# Fitting an antibody Fv to an aromatic patch on sporulation initiation phosphotransferase F

This site on sporulation initiation phosphotransferase F, from Verrucomicrobiota, posed a mixed chemical problem. Three phenylalanines lay on a helical surface among asparagine, glutamate and arginine side chains, so a binder had to cover greasy rings without stranding their polar neighbours away from water. All structures and binding effects described here were computed, not measured.

Target sequence: MPRPLILTIDDSKALRLFIAKALANFQCDTDEASNGFNAFFAIERARPDLILLDVLMPVMEGWETLRRLKAAPELADIPVIMLTSPADRPLIAELLTMGAAGTVMKPFNEAALLEAIKPVLKLKPAKR

Starting Fv: VH: QVQLQESGPGLVKPSETLSLTCTVSGFSSSLTFFHWVRQAPGKGLEWLGVILGMGLSKYNTPFTSRLTISVDTSKNQFSLKLSSVTAADTAVYYCARSRRGALDHWGQGTLVTVSS VL: EIVLTQSPDFQSVTPKEKVTITCRASQSVNKYLHWYQQKPDQSPKLLIKHASTLVSGIPSRFSGSGSGTDFTLTINSLEAEDAATYYCQQSQDNKTTFGQGTKLEIK

Modelled complex:
Amino acid sequence: MPRPLILTIDDSKALRLFIAKALANFQCDTDEASNGFNAFFAIERARPDLILLDVLMPVMEGWETLRRLKAAPELADIPVIMLTSPADRPLIAELLTMGAAGTVMKPFNEAALLEAIKPVLKLKPAKR
Amino acid sequence: QVQLQESGPGLVKPSETLSLTCTVSGFSSSLTFFHWVRQAPGKGLEWLGVILGMGLSKYNTPFTSRLTISVDTSKNQFSLKLSSVTAADTAVYYCARSRRGALDHWGQGTLVTVSS
Amino acid sequence: EIVLTQSPDFQSVTPKEKVTITCRASQSVNKYLHWYQQKPDQSPKLLIKHASTLVSGIPSRFSGSGSGTDFTLTINSLEAEDAATYYCQQSQDNKTTFGQGTKLEIK
Repeated sequence: MPRPLILTIDDSKALRLFIAKALANFQCDTDEASNGFNAFFAIERARPDLILLDVLMPVMEGWETLRRLKAAPELADIPVIMLTSPADRPLIAELLTMGAAGTVMKPFNEAALLEAIKPVLKLKPAKR
Repeated sequence: QVQLQESGPGLVKPSETLSLTCTVSGFSSSLTFFHWVRQAPGKGLEWLGVILGMGLSKYNTPFTSRLTISVDTSKNQFSLKLSSVTAADTAVYYCARSRRGALDHWGQGTLVTVSS
Repeated sequence: EIVLTQSPDFQSVTPKEKVTITCRASQSVNKYLHWYQQKPDQSPKLLIKHASTLVSGIPSRFSGSGSGTDFTLTINSLEAEDAATYYCQQSQDNKTTFGQGTKLEIK
């Protein structure tokens, strides 16, 4: 039975670890990348079922990463939830127009993260 | 069908810059991964670096100070520049494309000799 | 940095025999390990991708196995045309690496 794969793209290791810990309560696999190049490497290696994407990153901004994901026909169907900060608030409508499936505002807790995921990916609780 | 062909000078003087171009037929995506790999006479394959068609690159660690890989999507080309060459840089240079990490298409290779 | 070590470096083999070449990674590469054949004066040719997937057009006598750190390329009934050098390559890391090569010659 295939487990969904969720890729987190964010330059903060602490946030990637928090997300991985929250998702460990569910029947899914996780992968991570710290910038846009590493994100495309990870996607090419193993196609995710959902991408969690930070807006601001040092090598390639999340806005540019989203644009490139949605411009590629082979990748455009992957739902992308943007991880935003208060400074990104003016961009949220544009990100959704570009094809983001949703957003979640940092800082967020597990409940907020899961509510953002629920419309785009069904997660089964871990059996343990 | 993707085809790759290396071109450039076959002889380069020591301390100068080795410059090669790979021409790609069917090059249509800024998200395709292109690689340079070399092979010194009688030796194994040595990976030099990779470029994503949008211009982001990653280099093998020993080459980070001397190597530049670039792409020109309008010409369906990507290129290699290796500065400050020595005889140790004499090799057959291959360009290649990867899919899910596997190098499934290779050019024919071009020998570059570094000699006075 | 992930180092791939192949064994043996060289093997002289008789046609129709089963040949086994191994590749050991210094850390796990999951299944992201690929095998290539290179004949003299030719470009490498992809044989096996993702540890065990035979590439279209490659003879079925070639097979691959393994995951994590230990991988094997098998030629079940060697033919004379299989005399070549074989390389493993990992793509777990965005800095890909090759094994040192295994040369097969016909006795």

H: and L: mark the binder's heavy and light chains, each numbered sequentially, and target residues have no prefix. Each step was compared with the working design, the best variant up to that point.

## Step 1: L:N94S

L:N94, in CDR-L3, lay against F37 and F41 and hydrogen-bonded to N38. With serine there, predicted affinity rose sharply, and the variant became the working design. Serine kept all three contacts. Elsewhere, H:L31 reached E74, H:V50 met F37, and the H:M54 backbone bonded to R68. The Fv may have settled differently on the target, since the local contacts did not explain the gain.

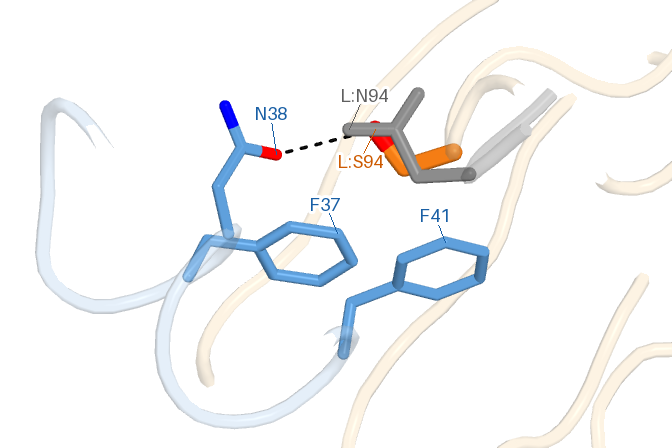
L:N94S with the old side chain in gray, the new one in orange, and target residues F37, N38 and F41 in blue. These views use one predicted model apiece and draw its polar contacts as dashes; the text counts only contacts that most of the models share.

## Step 2: H:L52H

Histidine replaced a CDR-H2 leucine that rested on F40. The edit was predicted to impair binding and was dropped. Histidine still touched F40, so the cost may have come from fitting a rigid, polar ring beside the phenylalanine.

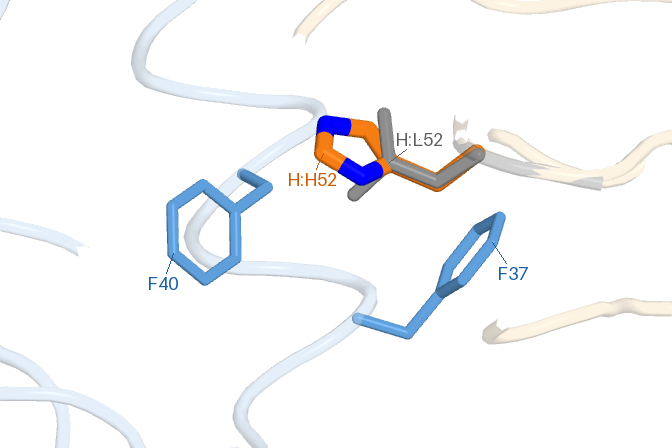
H:L52H beside target residues F37 and F40.

## Step 3: L:S94Y

L:S94, which touched F37 and F41 and bonded to N38, became tyrosine. Predicted affinity was about the same, and serine stayed. Tyrosine lay against all three residues, but N38 lost its hydrogen bonds from both this position and H:K58. Broader packing by the ring perhaps offset those losses.

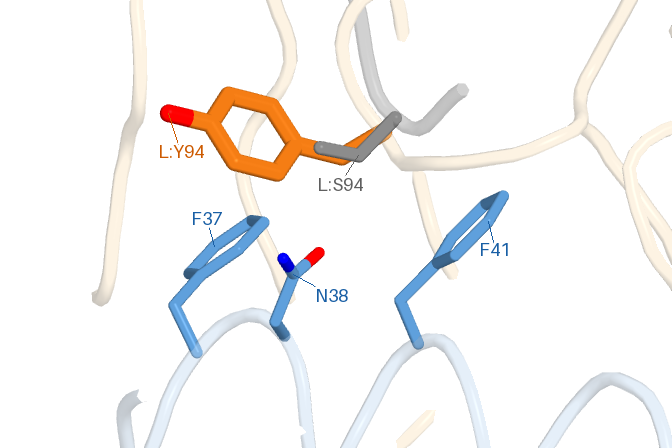
L:S94Y with target residues F37, N38 and F41.

## Step 4: H:V50D

H:V50, a CDR-H2 residue in contact with F37, was changed to aspartate. Predicted affinity fell, so valine was retained. Aspartate only grazed F37, L:S94 lost its contact with that ring, and the H:K58 bond to N38 disappeared. A carboxylate is costly to strip of water, and a phenyl ring probably offered little in return.

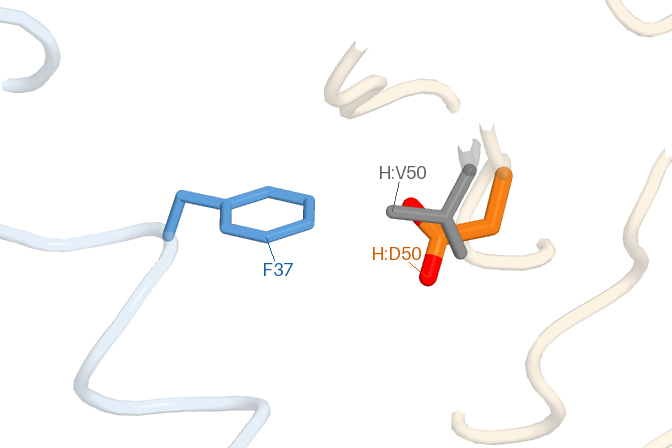
H:V50D next to the target's F37.

## Step 5: L:Y32R

In CDR-L1, arginine took the place of a tyrosine lying against R45. The edit was predicted to be harmless but brought no gain, and it was not kept. Arginine stayed against R45 despite their like charges, while H:R100 lost its bond to the R45 backbone. Guanidinium groups can stack, which may explain the tolerance.

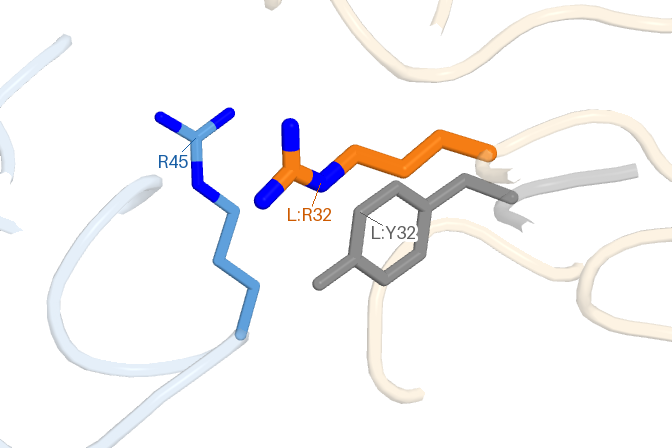
L:Y32R alongside the target's R45.

## Step 6: H:S29G/H:L52Y

H:S29 in CDR-H1 hydrogen-bonded to E74, and H:L52 touched F40. Changing them to glycine and tyrosine was predicted to be harmful, and neither edit went forward. Glycine made no lasting contact, tyrosine remained on F40, and H:L56 came away from M60. The missing hydroxyl, the bulkier ring or both could have been responsible.

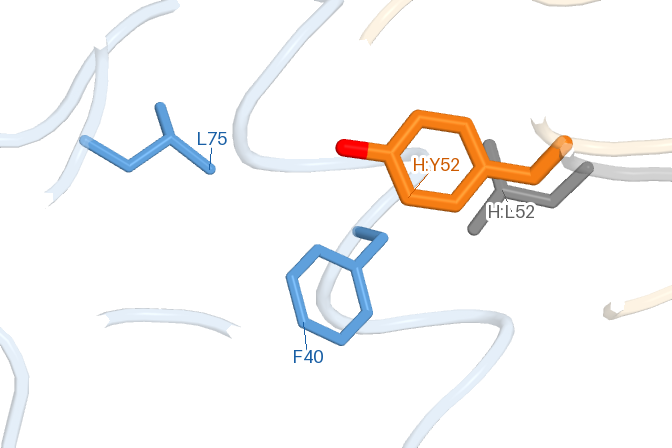
The H:L52Y edit with target residues F40 and L75.

## Step 7: L:S94Q

Glutamine replaced L:S94, the serine contacting F37, N38 and F41. Predicted affinity fell steeply, and the working design was unchanged. Glutamine held only F37, and H:K58 lost its bond to N38. Size alone was an unlikely cause, because tyrosine had been tolerated. More plausibly, glutamine gave up the same hydrogen bonds with no packing to compensate.

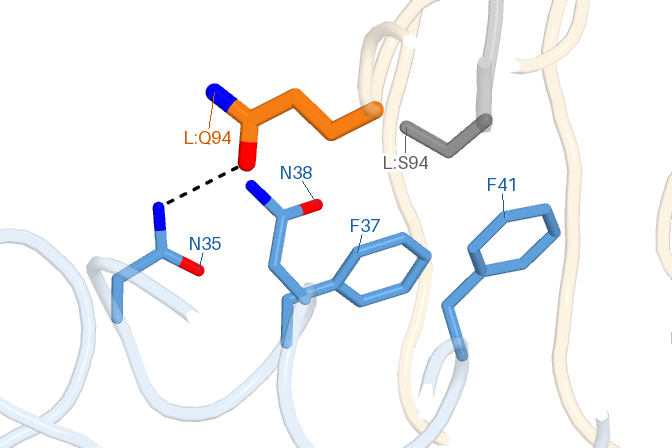
L:S94Q among target residues N35, F37, N38 and F41.

## Step 8: L:D93E

L:D93 in CDR-L3, which only brushed F41, was lengthened to glutamate. Predicted binding hardly moved, and aspartate stayed. Glutamate was equally peripheral, so preserving the charge probably left the interface much as it was.

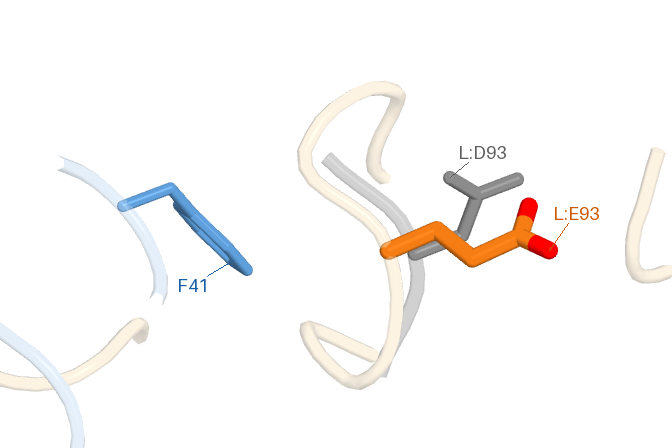
L:D93E near the target's F41.

## Step 9: H:S57T

Threonine was substituted for H:S57, a CDR-H2 residue at the fringe of F37. The edit was predicted to be neutral and was not adopted. Contact with F37 remained marginal, suggesting that the added methyl group found little to cover.

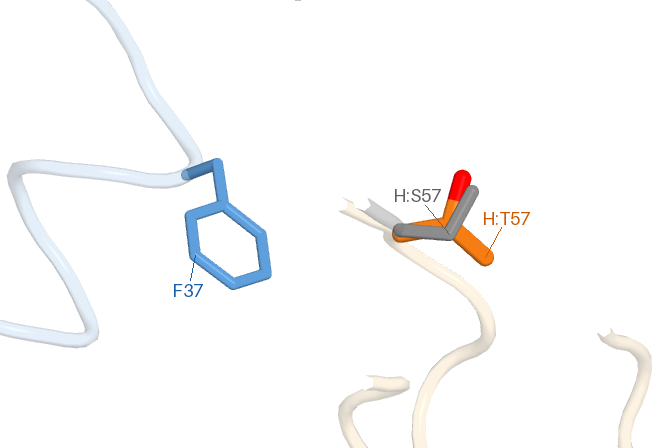
H:S57T near the target's F37.

## Step 10: H:L31N

H:L31 in CDR-H1 nestled among F40, E74 and L75. Asparagine in its place was predicted to impair binding, so leucine remained. The amide formed a hydrogen bond to E74 but gave up the leucine's packing. That bond apparently could not repay the loss of nonpolar contact with F40 and L75.

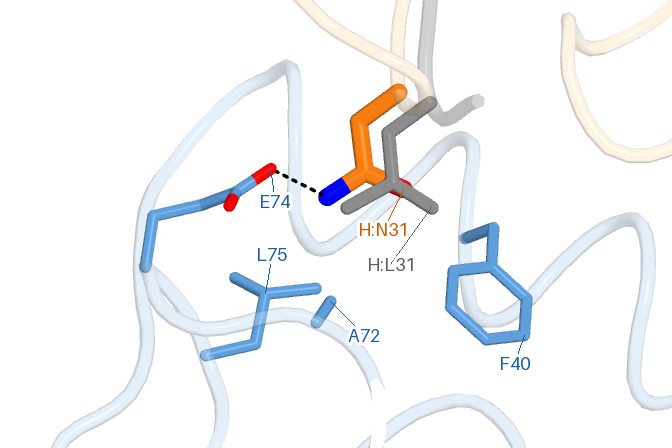
H:L31N with target residues F40, A72, E74 and L75.

## Step 11: H:S98M

H:S98 in CDR-H3 scarcely reached E44. Methionine there was predicted to improve binding and joined the working design. It lay against F41 and E44, while L:S91 gained contact with F41 and a backbone hydrogen bond to R45. In exchange, H:M54 lost its F40 contact and its backbone bond to R68, and H:L56 left M60. Better burial of F41 probably outweighed those losses.

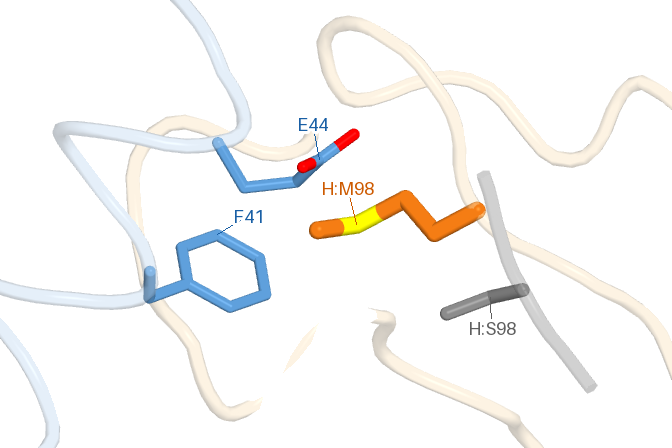
H:S98M with target residues F41 and E44.

## Step 12: H:L52N/L:T96V

H:L52, resting on F40, became asparagine, and L:T96 in CDR-L3, which had no stable target contact, became valine. The pair was predicted to be helpful, and both edits were carried forward. Asparagine made no persistent contact, and valine only skimmed F41. However, H:M54 and H:L56 both moved onto F40, although H:K58 lost its bond to N38. CDR-H2 may have repacked more favorably, but neither edit was tested alone.

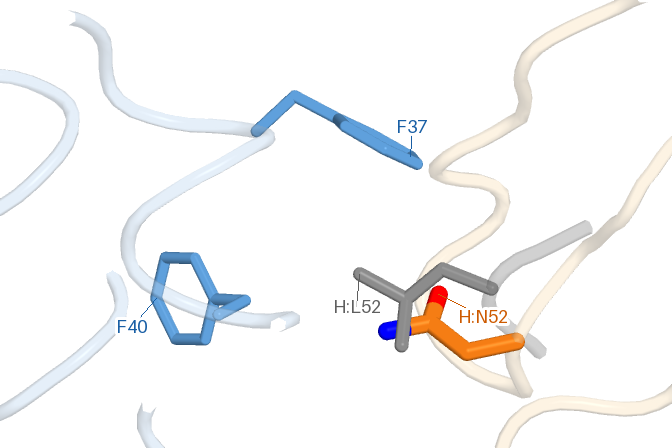
The H:L52N edit with target residues F37 and F40.

## Step 13: H:M54Q/L:S94M

H:M54 in CDR-H2 lay across F40 and R68, while L:S94 touched F37 and F41 and bonded to N38. With glutamine and methionine in their respective places, predicted affinity fell a long way, and the pair was discarded. Glutamine traded the packing for a hydrogen bond to R68. Methionine kept both rings but lost the N38 bond, and H:F33 came off F37. Either edit could have caused the drop.

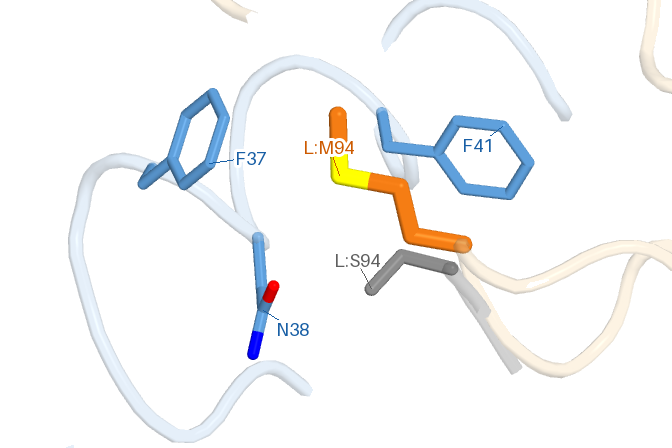
The L:S94M edit with target residues F37, N38 and F41.

## Step 14: L:S91Y/L:Q92W

Both CDR-L3 residues bonded to R45 through their backbones, and L:S91 also touched F41. Installing tyrosine and tryptophan was predicted to be very harmful, so the working design stood. Tyrosine kept F41 but lost its R45 bond, whereas tryptophan kept its own and added packing against R45. H:V50 gained F41, but H:L31 lost F40 and H:F33 lost F37. Together the large rings may have shifted the heavy chain out of position.

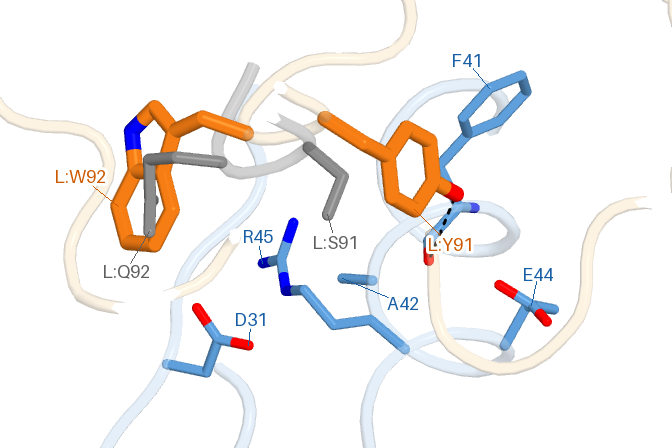
L:S91Y/L:Q92W with target residues D31, F41, A42, E44 and R45.

## Step 15: H:S57W/H:K58Y

In CDR-H2, H:S57 grazed F37 and H:K58 lay against it. Replacing them with tryptophan and tyrosine was predicted to impair binding severely, and neither was kept. Tryptophan still only grazed F37 and tyrosine still lay against it, so the contacts did not account for the loss.

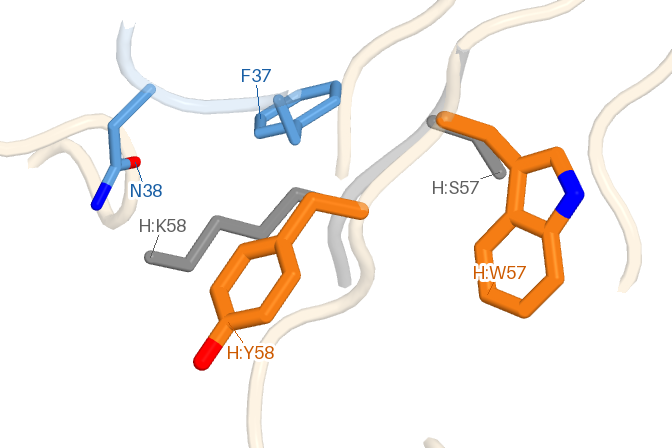
H:S57W/H:K58Y with target residues F37 and N38.

## The final design: H:L52N/H:S98M/L:N94S/L:T96V

The best design overall was the one from step 12. Its predicted affinity was far above that of the start, and its interface was modelled with confidence.

Final Fv: VH: QVQLQESGPGLVKPSETLSLTCTVSGFSSSLTFFHWVRQAPGKGLEWLGVINGMGLSKYNTPFTSRLTISVDTSKNQFSLKLSSVTAADTAVYYCARMRRGALDHWGQGTLVTVSS VL: EIVLTQSPDFQSVTPKEKVTITCRASQSVNKYLHWYQQKPDQSPKLLIKHASTLVSGIPSRFSGSGSGTDFTLTINSLEAEDAATYYCQQSQDSKVTFGQGTKLEIK

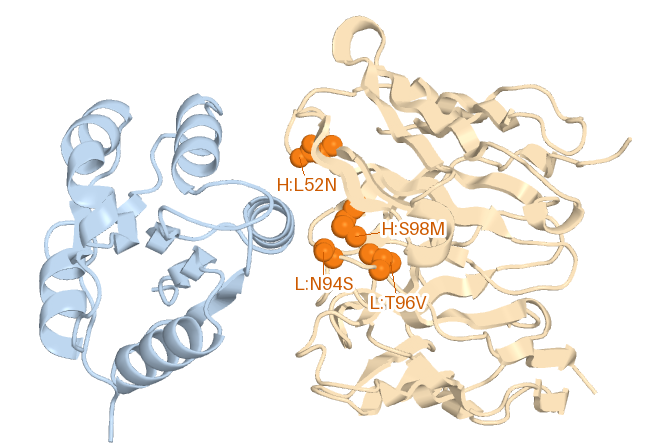
The final complex, with the target in pale blue, the binder in pale orange, and the side chains that differ from the start as orange spheres.

## What this target wants from a binder

The predictions favored nonpolar cover over the three phenylalanines. In the final design, the H:F33 ring touched all three. H:L31, H:M54 and H:L56 surrounded F40, H:L56 and H:K58 met F37, and the long, flexible H:M98 reached F41. Valine was preferred to aspartate at H:50.

Hydrogen bonds framed that core. The serines H:S29 and L:S94 bonded to E74 and N38, the backbones of H:R100 and H:G101 held E44, and those of L:S91 and L:Q92 held R45. At L:94, the predictions favored serine, with tyrosine about equal and both amides far behind. Conservative edits at L:93 and H:57 made little predicted difference, as did arginine at L:32.

The predictions argued against a charge beside F37 at H:50, trading the packing of H:L31 for a hydrogen bond, and histidine at H:52. They also disfavored H:S29G/H:L52Y and, more strongly, H:M54Q/L:S94M and the paired large aromatics at L:91/L:92 or H:57/H:58, though each of these verdicts applied only to the pair.